Scientist: A histidine sits in a loop at the site we are considering on osmotin, a thaumatin-like protein from Basidiobolus meristosporus CBS 931.73.

The target sequence is: MVYFSQIVAYLLASAYTVSLAPVELAETAPGSHAITFVNRCTHNIWLAALTTTSEPSLPANGGLLPAGNSHVLSVEAGWQGRFWGRTDCNFGAKNTTSNTACLTGDCGSGQEYCGKATGQPPASLAEFKFNGHSNLDFYDISLVDGYNLPITIQPHSKSENGTAYTCTSPSIKNDINLVCPPELQKKDSTGRVIGCNSGCVALGTPELCCSGAHSTPQTCGPSSYSKIFKDACPDCYSYAYDDSSSTFTCSGDYTIQFC

The starting design, an 82-residue minibinder, is: FKWPYEVFKGAAEDFGAEELAERIKNSTKEEFEELKKEVIEKSPKFREAAEKYGANPERAMDFFEGIFKVHGPTAEEFLKNR

Folding the sequences together gives this model.
């Protein structure tokens, strides 16, 4: 009889739906991306983000991520921008002549969430364009503004057949601060190296910044400075035109791990 | 951020867009390595586009291997979204 099968189906459907939907962030947008930030450093970081298009925006663009913790952000399809970590932040400072709350990556807001500025160099960047051309996600790690933290981007989808740039995981594998030449070093007040500026950030020349007469791939190539970053991260952007060894595609969800 | 489409388009003008995409998609690893060498050697438009956009030719071909083998668009689908 139909009633018996309906009762069984209702019970199974009810248990099934309740069991399968725990711990959701209440995001229902189709095609959104879950981005998991993981702090494996031994110190706190403060997440930061910048949206580089007019829309869509992020539900949040900054916040404390304690050592050993993780946080999931739901990001709308089509989002383009960058994520980074800020270090050594003090948002309780009362110096009215200073607007730098974080020693690296400071986004100029004086508070845990960011405004509309890219982080103050040096900062390692995780860059994304979700649902770009051919509905592919594009991602990279950029050291063009220098380095402050090791970053790994791990797609949740898996690479097949050993292809080099599809659903694979770019990762800064070495602490670049250990090989940072003195002229690029960012130090704290105790003399500890806390970041490594790019040649462009530290020296400002058109050749290193790929500007002026050096504003094409033919007129701006790698330098002895960019090589330091490229050797430490072959999969990262080490200068502005490093595209073909540093750009990746995938679809779906991602983990961004610091340290 | 237009380099993948413009560089593929260069190779496609010399090799045929759908023919090249199908050869990539269906190739073994050994066949793909031979195809990579063939495209670099025999497509002046691929080399010109790669130079224009600062793309390493071998690595550009490795990028296209992932596009067509893993994501699987047709050449028309890939080029339409440029």
């Amino acid at each position: 009889m139909v009633y018996f099968s309906q009762i069984v189906a209702y019970l199974l459907a009810s248990a099934y739906t309740v069991s399968l939907a725990p711990v959701e962030l209440a995001e229902t947008a189709p095609g959104s991306h879950a981005i998991t930030f993981v702090n494996r450093c031994t110190h706190n970081i403060w997440l930061a983000a910048l949206t580089t298009t007019s829309e869509p925006s992020l539900p949040a663009n900054g916040g404390l991520l304690p050592a050993g913790n993780s946080h999931v952000l739901s990001v709308e399809a089509g989002w383009q921008g960058r994520f980074w970590g800020r270090t050594d932040c003090n948002f309780g400072a009362k110096n009215t002549t200073s607007n730098t709350a974080c020693l690296t990556g400071d986004c100029g807001s004086g508070q845990e969430y960011c405004g509309k500025a890219t982080g103050q160099p040096p900062a390692s960047l995780a860059e994304f364009k979700f649902n770009g051309h051919s509905n592919l996600d594009f991602y990279d790690i950029s050291l063009v503004d220098g380095y402050n933290l090791p970053i790994t981007i791990q797609p949740h989808s898996k690479s097949e057949n050993g292809t080099a740039y599809t659903c694979t995981s770019p990762s800064i594998k070495n602490d670049i601060n250990l090989v940072c030449p003195p002229e690029l070093q960012k130090k704290d007040s105790t003399g500890r190296v806390i970041g490594c500026n790019s040649g462009c950030v530290a020296l400002g020349t058109p050749e290193l910044c790929c500007s002026g007469a050096h504003s094409t791939p033919q007129t701006c190539g790698p330098s002895s400075y960019s090589k330091i970053f490229k050797d430490a991260c072959p999969d990262c952007y080490s200068y502005a035109y490093d595209d073909s060894s540093s750009t990746f595609t995938c679809s779906g969800d991602y983990t961004i791990q610091f340290c | 951020f237009k380099w993948p489409y413009e560089v593929f388009k260069g190779a496609a003008e010399d090799f045929g867009a759908e023919e090249l995409a199908e050869r990539i998609k269906n190739s073994t690893k050994e066949e793909f390595e031979e195809l990579k060498k063939e495209v670099i050697e025999k497509s002046p438009k691929f080399r010109e586009a790669a130079e224009k956009y600062g793309a390493n030719p071998e690595r550009a071909m490795d990028f296209f291997e992932g596009i067509f083998k893993v994501h699987g668009p047709t050449a028309e689908e890939f080029l339409k979204n440029r």

Colleague: That histidine is the target's H133. All structures and binding outcomes here are computed, with no experiment behind them. The starting design has no reliable placement on the target.

Scientist: Is the binder mutant G66A+N81Q worth pursuing?

Colleague: No, it is predicted to bind worse. Alanine generally suits a helix better than the glycine it replaces in helix 5, and glutamine lengthens a loop side chain near the C terminus. Neither design docks convincingly, so contacts cannot explain the decline.

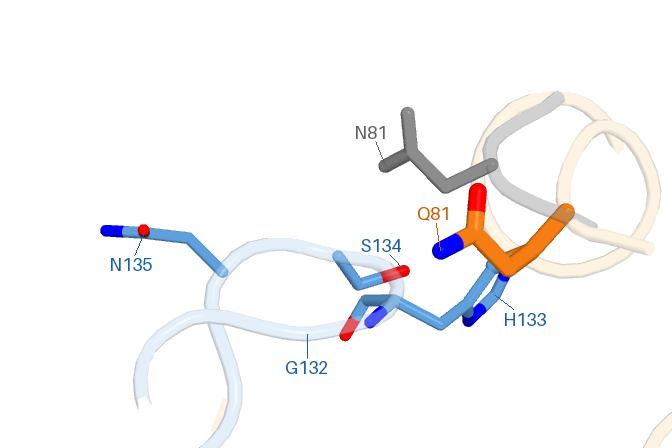
N81Q is shown with target H133, S134 and N135, with the old side chain gray, the new one orange and target residues blue. These views use one predicted model apiece and draw its polar contacts as dashes; the text follows the consensus of the predictions, so the two can differ.

Scientist: What does G66P do to complex formation?

Colleague: Complex formation is predicted to be disfavoured. Proline lacks the backbone NH that a helix uses for hydrogen bonding, so it might distort helix 5. That is only a guess, since the placement stays uncertain and the mutant containing A66 also falls behind.

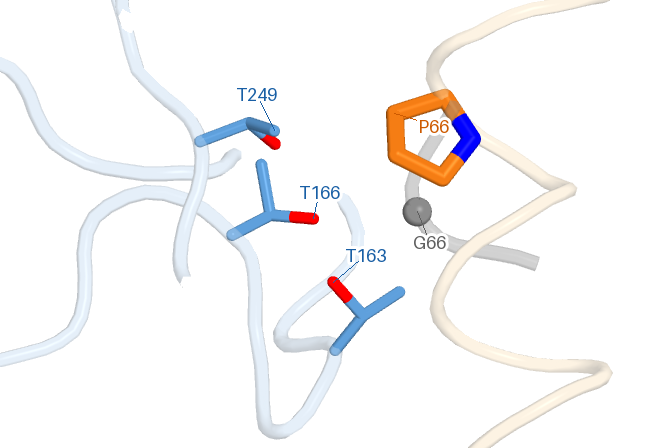
G66P is shown with target T163, T166 and T249.

Scientist: Could F63Y boost binding?

Colleague: No, it is expected to reduce binding. It adds a hydroxyl to an aromatic ring in helix 5. Burying that group without a partner can be costly, but there are no dependable contacts to test the idea against.

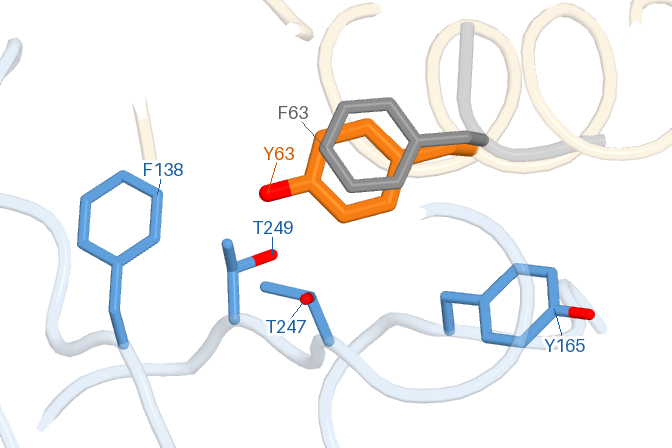
F63Y is shown with target F138, Y165, T247 and T249.

Scientist: Should K29P+H71F keep, gain or lose binding?

Colleague: It is predicted to lose binding. Proline enters helix 3, and a histidine in helix 5 gives way to a ring with no polar atoms. The complex remains ill defined, and the two effects cannot be separated.

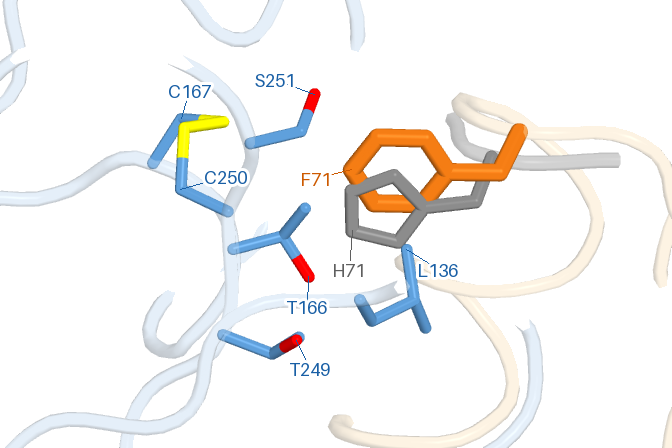
H71F is shown with target L136, T166, T249 and C250.

Scientist: Does V70L make the binder less effective?

Colleague: Yes, less effective in the prediction. Leucine keeps this helix 5 position hydrophobic while extending its reach. With no trustworthy arrangement before or after, the cause is unclear.

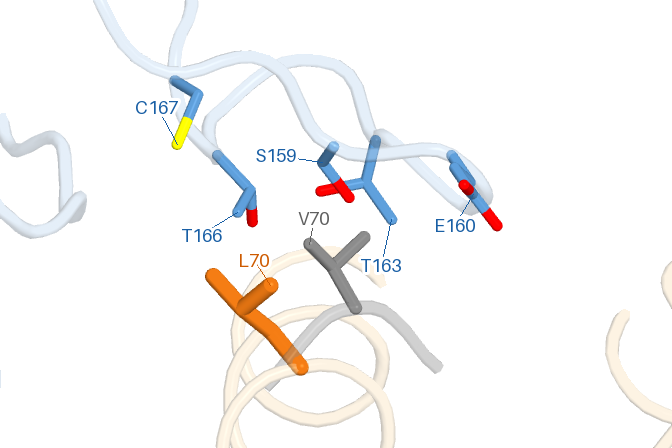
V70L is shown with target T163, T166 and C167.

Scientist: Is E65I+F78Y worth taking further?

Colleague: No, its computed binding is worse. It removes a negative charge from helix 5 and adds a hydroxyl in helix 6, again with no reliable interface to interpret. The starting sequence remains the best design so far.

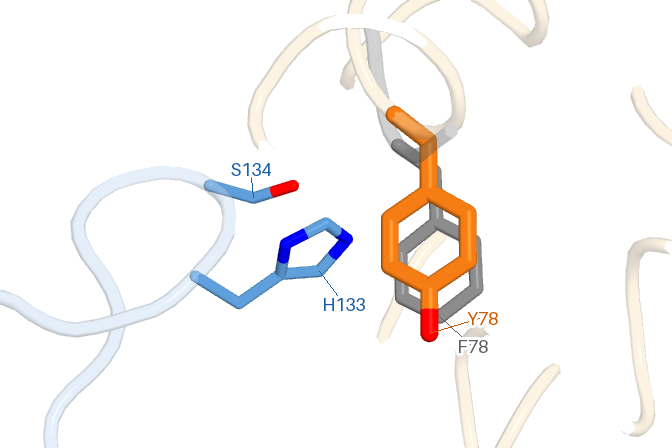
F78Y is shown with target H133 and S134.

Scientist: How does F1M+N81T affect complex formation?

Colleague: Complex formation is predicted to be favoured, and this becomes the best design so far. Where F1 and N81 have no assignable contacts, binder M1 rests against target F138 and T247, and binder T81 against target H133. Flexible methionine may mould to the aromatic surface better than phenylalanine, while threonine offers the histidine a methyl group. Both loop substitutions go forward, and neither can claim the gain alone.

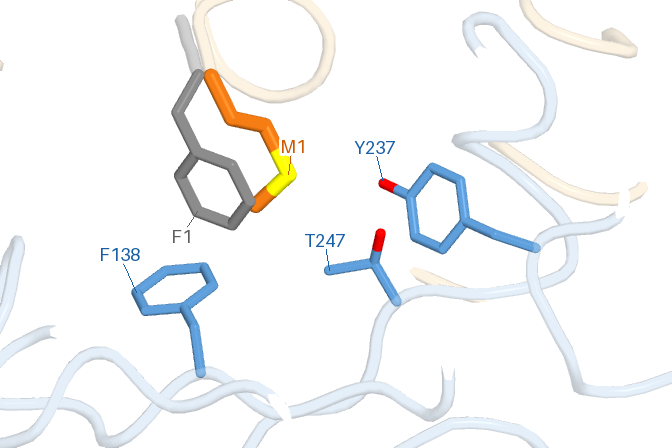
F1M is shown with target F138, Y237 and T247.

Scientist: Could adding Y53S strengthen binding?

Colleague: No, predicted binding stays about level. In helix 4, binder Y53 only grazes target P217, Q218 and D243, and serine does likewise. The ring apparently contributes little, and the substitution is not retained.

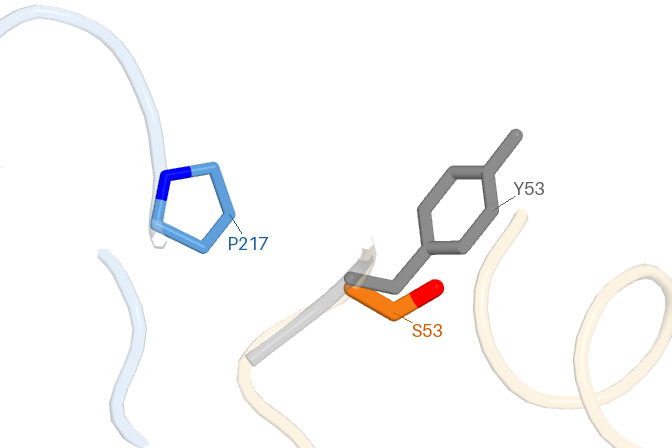
Y53S is shown with target P217.

Scientist: Is E51A+Y53W expected to keep, gain or lose binding?

Colleague: It is expected to keep about the same binding. Binder residue 51 hydrogen-bonds to target Q218 through its own backbone, which alanine preserves. Binder W53 still brushes target P217 and Q218, though no longer D243. Neither a smaller nor a larger side chain seems to matter at 53, and the best design so far stands.

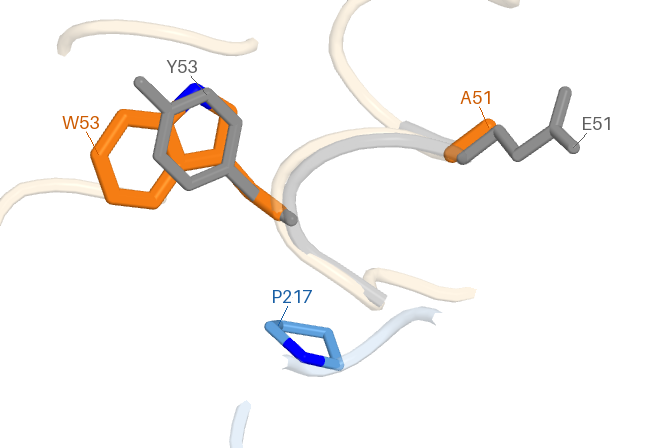
E51A+Y53W is shown with target P217.

Scientist: Does K52Y+F78T render the binder less effective?

Colleague: Yes, it is predicted to be far less effective. Beforehand, the backbones of binder K52 and F78 hydrogen-bond to target Q218 and H133, respectively. Afterwards, the binder cannot be placed reliably. Those bonds need no particular side chain in principle, so perhaps a substitution disturbs the structure presenting them, but which one is unresolved. Both are dropped.

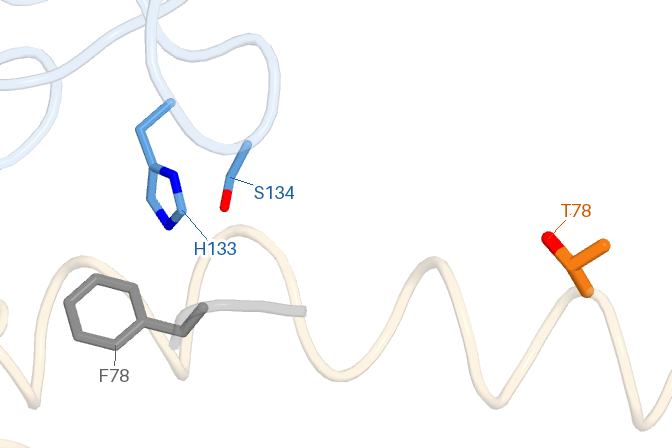
F78T is shown with target H133 and S134, with the mutant laid onto the earlier design's pose.

Scientist: Does I67A+T81N merit pursuing?

Colleague: No, its modelled binding is far worse, so it is set aside. Binder I67 lightly touches target L136, T166 and T249, and binder T81 leans on target H133, whereas the mutant has no settled position. Restoring asparagine may sacrifice the histidine contact, and alanine may leave a cavity beside helix 5. Either could account for the loss.

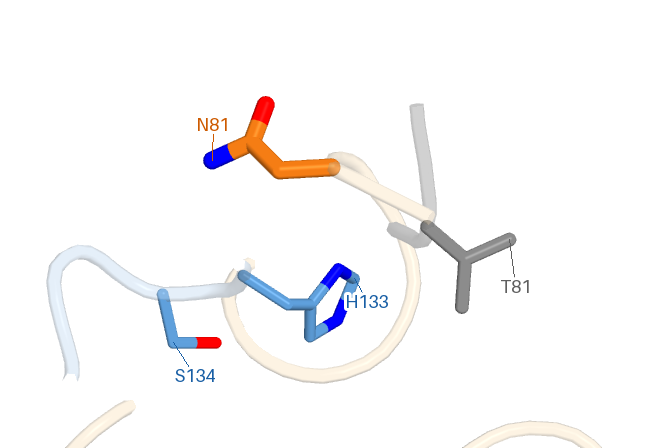
T81N is shown with target H133 and S134.

Scientist: What is the prediction for complex formation with P4L+P73V?

Colleague: It is predicted to be favoured, making this the best design so far. Neither proline contacts the target consistently. Now L4, in binder helix 1, lies against target H133 and F138, and V73, in a binder loop, meets target S134. Leucine's longer hydrophobic side chain plausibly suits those rings, though its effect is not isolated.

Elsewhere, binder F63 gains contact with target F248, and binder V70 with target T163. Binder M1 loses target T247, and binder Y5 loses target H133, so the gain may reflect a wider adjustment.

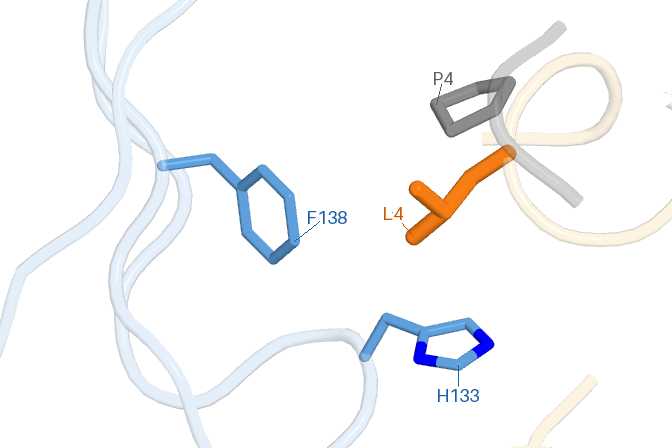
P4L is shown with target H133 and F138.

Scientist: Could M1F+L4P boost binding from there?

Colleague: No, it is predicted to reduce binding sharply, and M1 and L4 stay. Both touch target F138, with L4 also on target H133, and restoring the starting residues leaves no credible docking. Binder T81 and V73 evidently cannot sustain the interface without help from this N-terminal pair, although the individual shares are unknown.

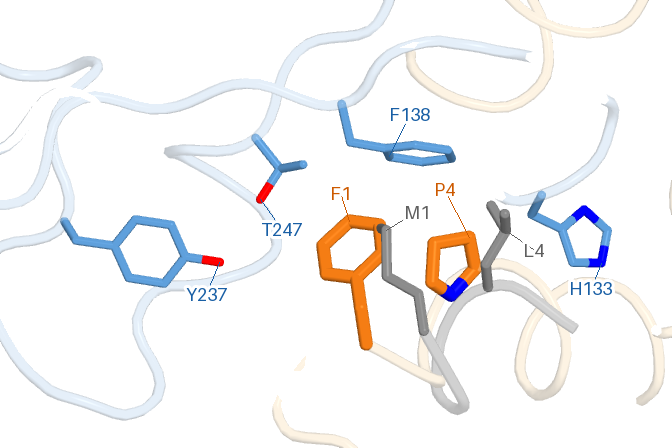
M1F+L4P is shown with target H133, F138, Y237 and T247.

Scientist: Would F63I keep, gain or lose binding?

Colleague: It is predicted to gain binding by a large margin, and it is kept. Binder F63 sits against target F138, T247, F248 and T249. Isoleucine retains T247, gives up the others and picks up target Y165. Meanwhile, binder M1 regains target T247, and binder I67 settles against target L136. The smaller, branched side chain may let helix 5 and its neighbours seat better. That inference also fits the decline with the bulkier F63Y, although that mutant has a different background.

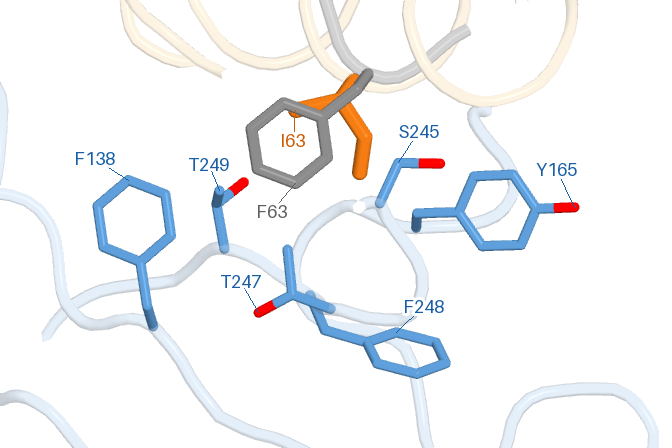
F63I is shown with target F138, Y165, T247, F248 and T249.

Scientist: Which design is best overall?

Colleague: The one carrying F1M+P4L+F63I+P73V+N81T. It is predicted to bind far better than the start, with a confidently modelled interface.

Its sequence is: MKWLYEVFKGAAEDFGAEELAERIKNSTKEEFEELKKEVIEKSPKFREAAEKYGANPERAMDIFEGIFKVHGVTAEEFLKTR

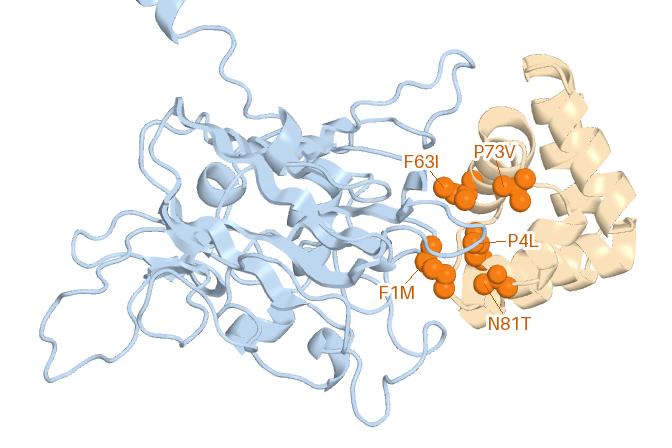
The whole final complex is shown with the target pale blue, the binder pale orange and side chains that differ from the start as orange spheres.

Scientist: What does this target want from a binder?

Colleague: The predictions favour nonaromatic hydrophobic side chains around target F138, Y165 and T247: methionine at binder position 1, leucine at 4 and isoleucine at 63. Only the last has its benefit isolated. At the target's H133 and S134 loop, they favour packing from binder L4, V73, F78 and T81, with the backbones of F78 and T81 hydrogen-bonding to the histidine.

Binder helix 5 supplies much of the remaining modelled interface. Its positively charged R59 forms a salt bridge with target D235 and hydrogen-bonds to target Y165 and the backbone of S245 and T247. Its H71 hydrogen-bonds to target T249 while nestling against L136, T166 and C250. Binder D62, E65, I67 and V70 add packing. Outside that helix, binder W3 hydrogen-bonds to the backbone of target S244, and the binder backbone at 51, 53, 54 and 56 engages target Q218, D243 and S244. Most of these contacts are not tested individually.

The predictions give no reason to resize binder residue 53, and they argue against an aromatic ring at 63. They strongly disfavour M1F+L4P, I67A+T81N and K52Y+F78T as pairs. The setbacks on the starting design, including G66P and V70L, are weaker warnings because no reliable interface supports them.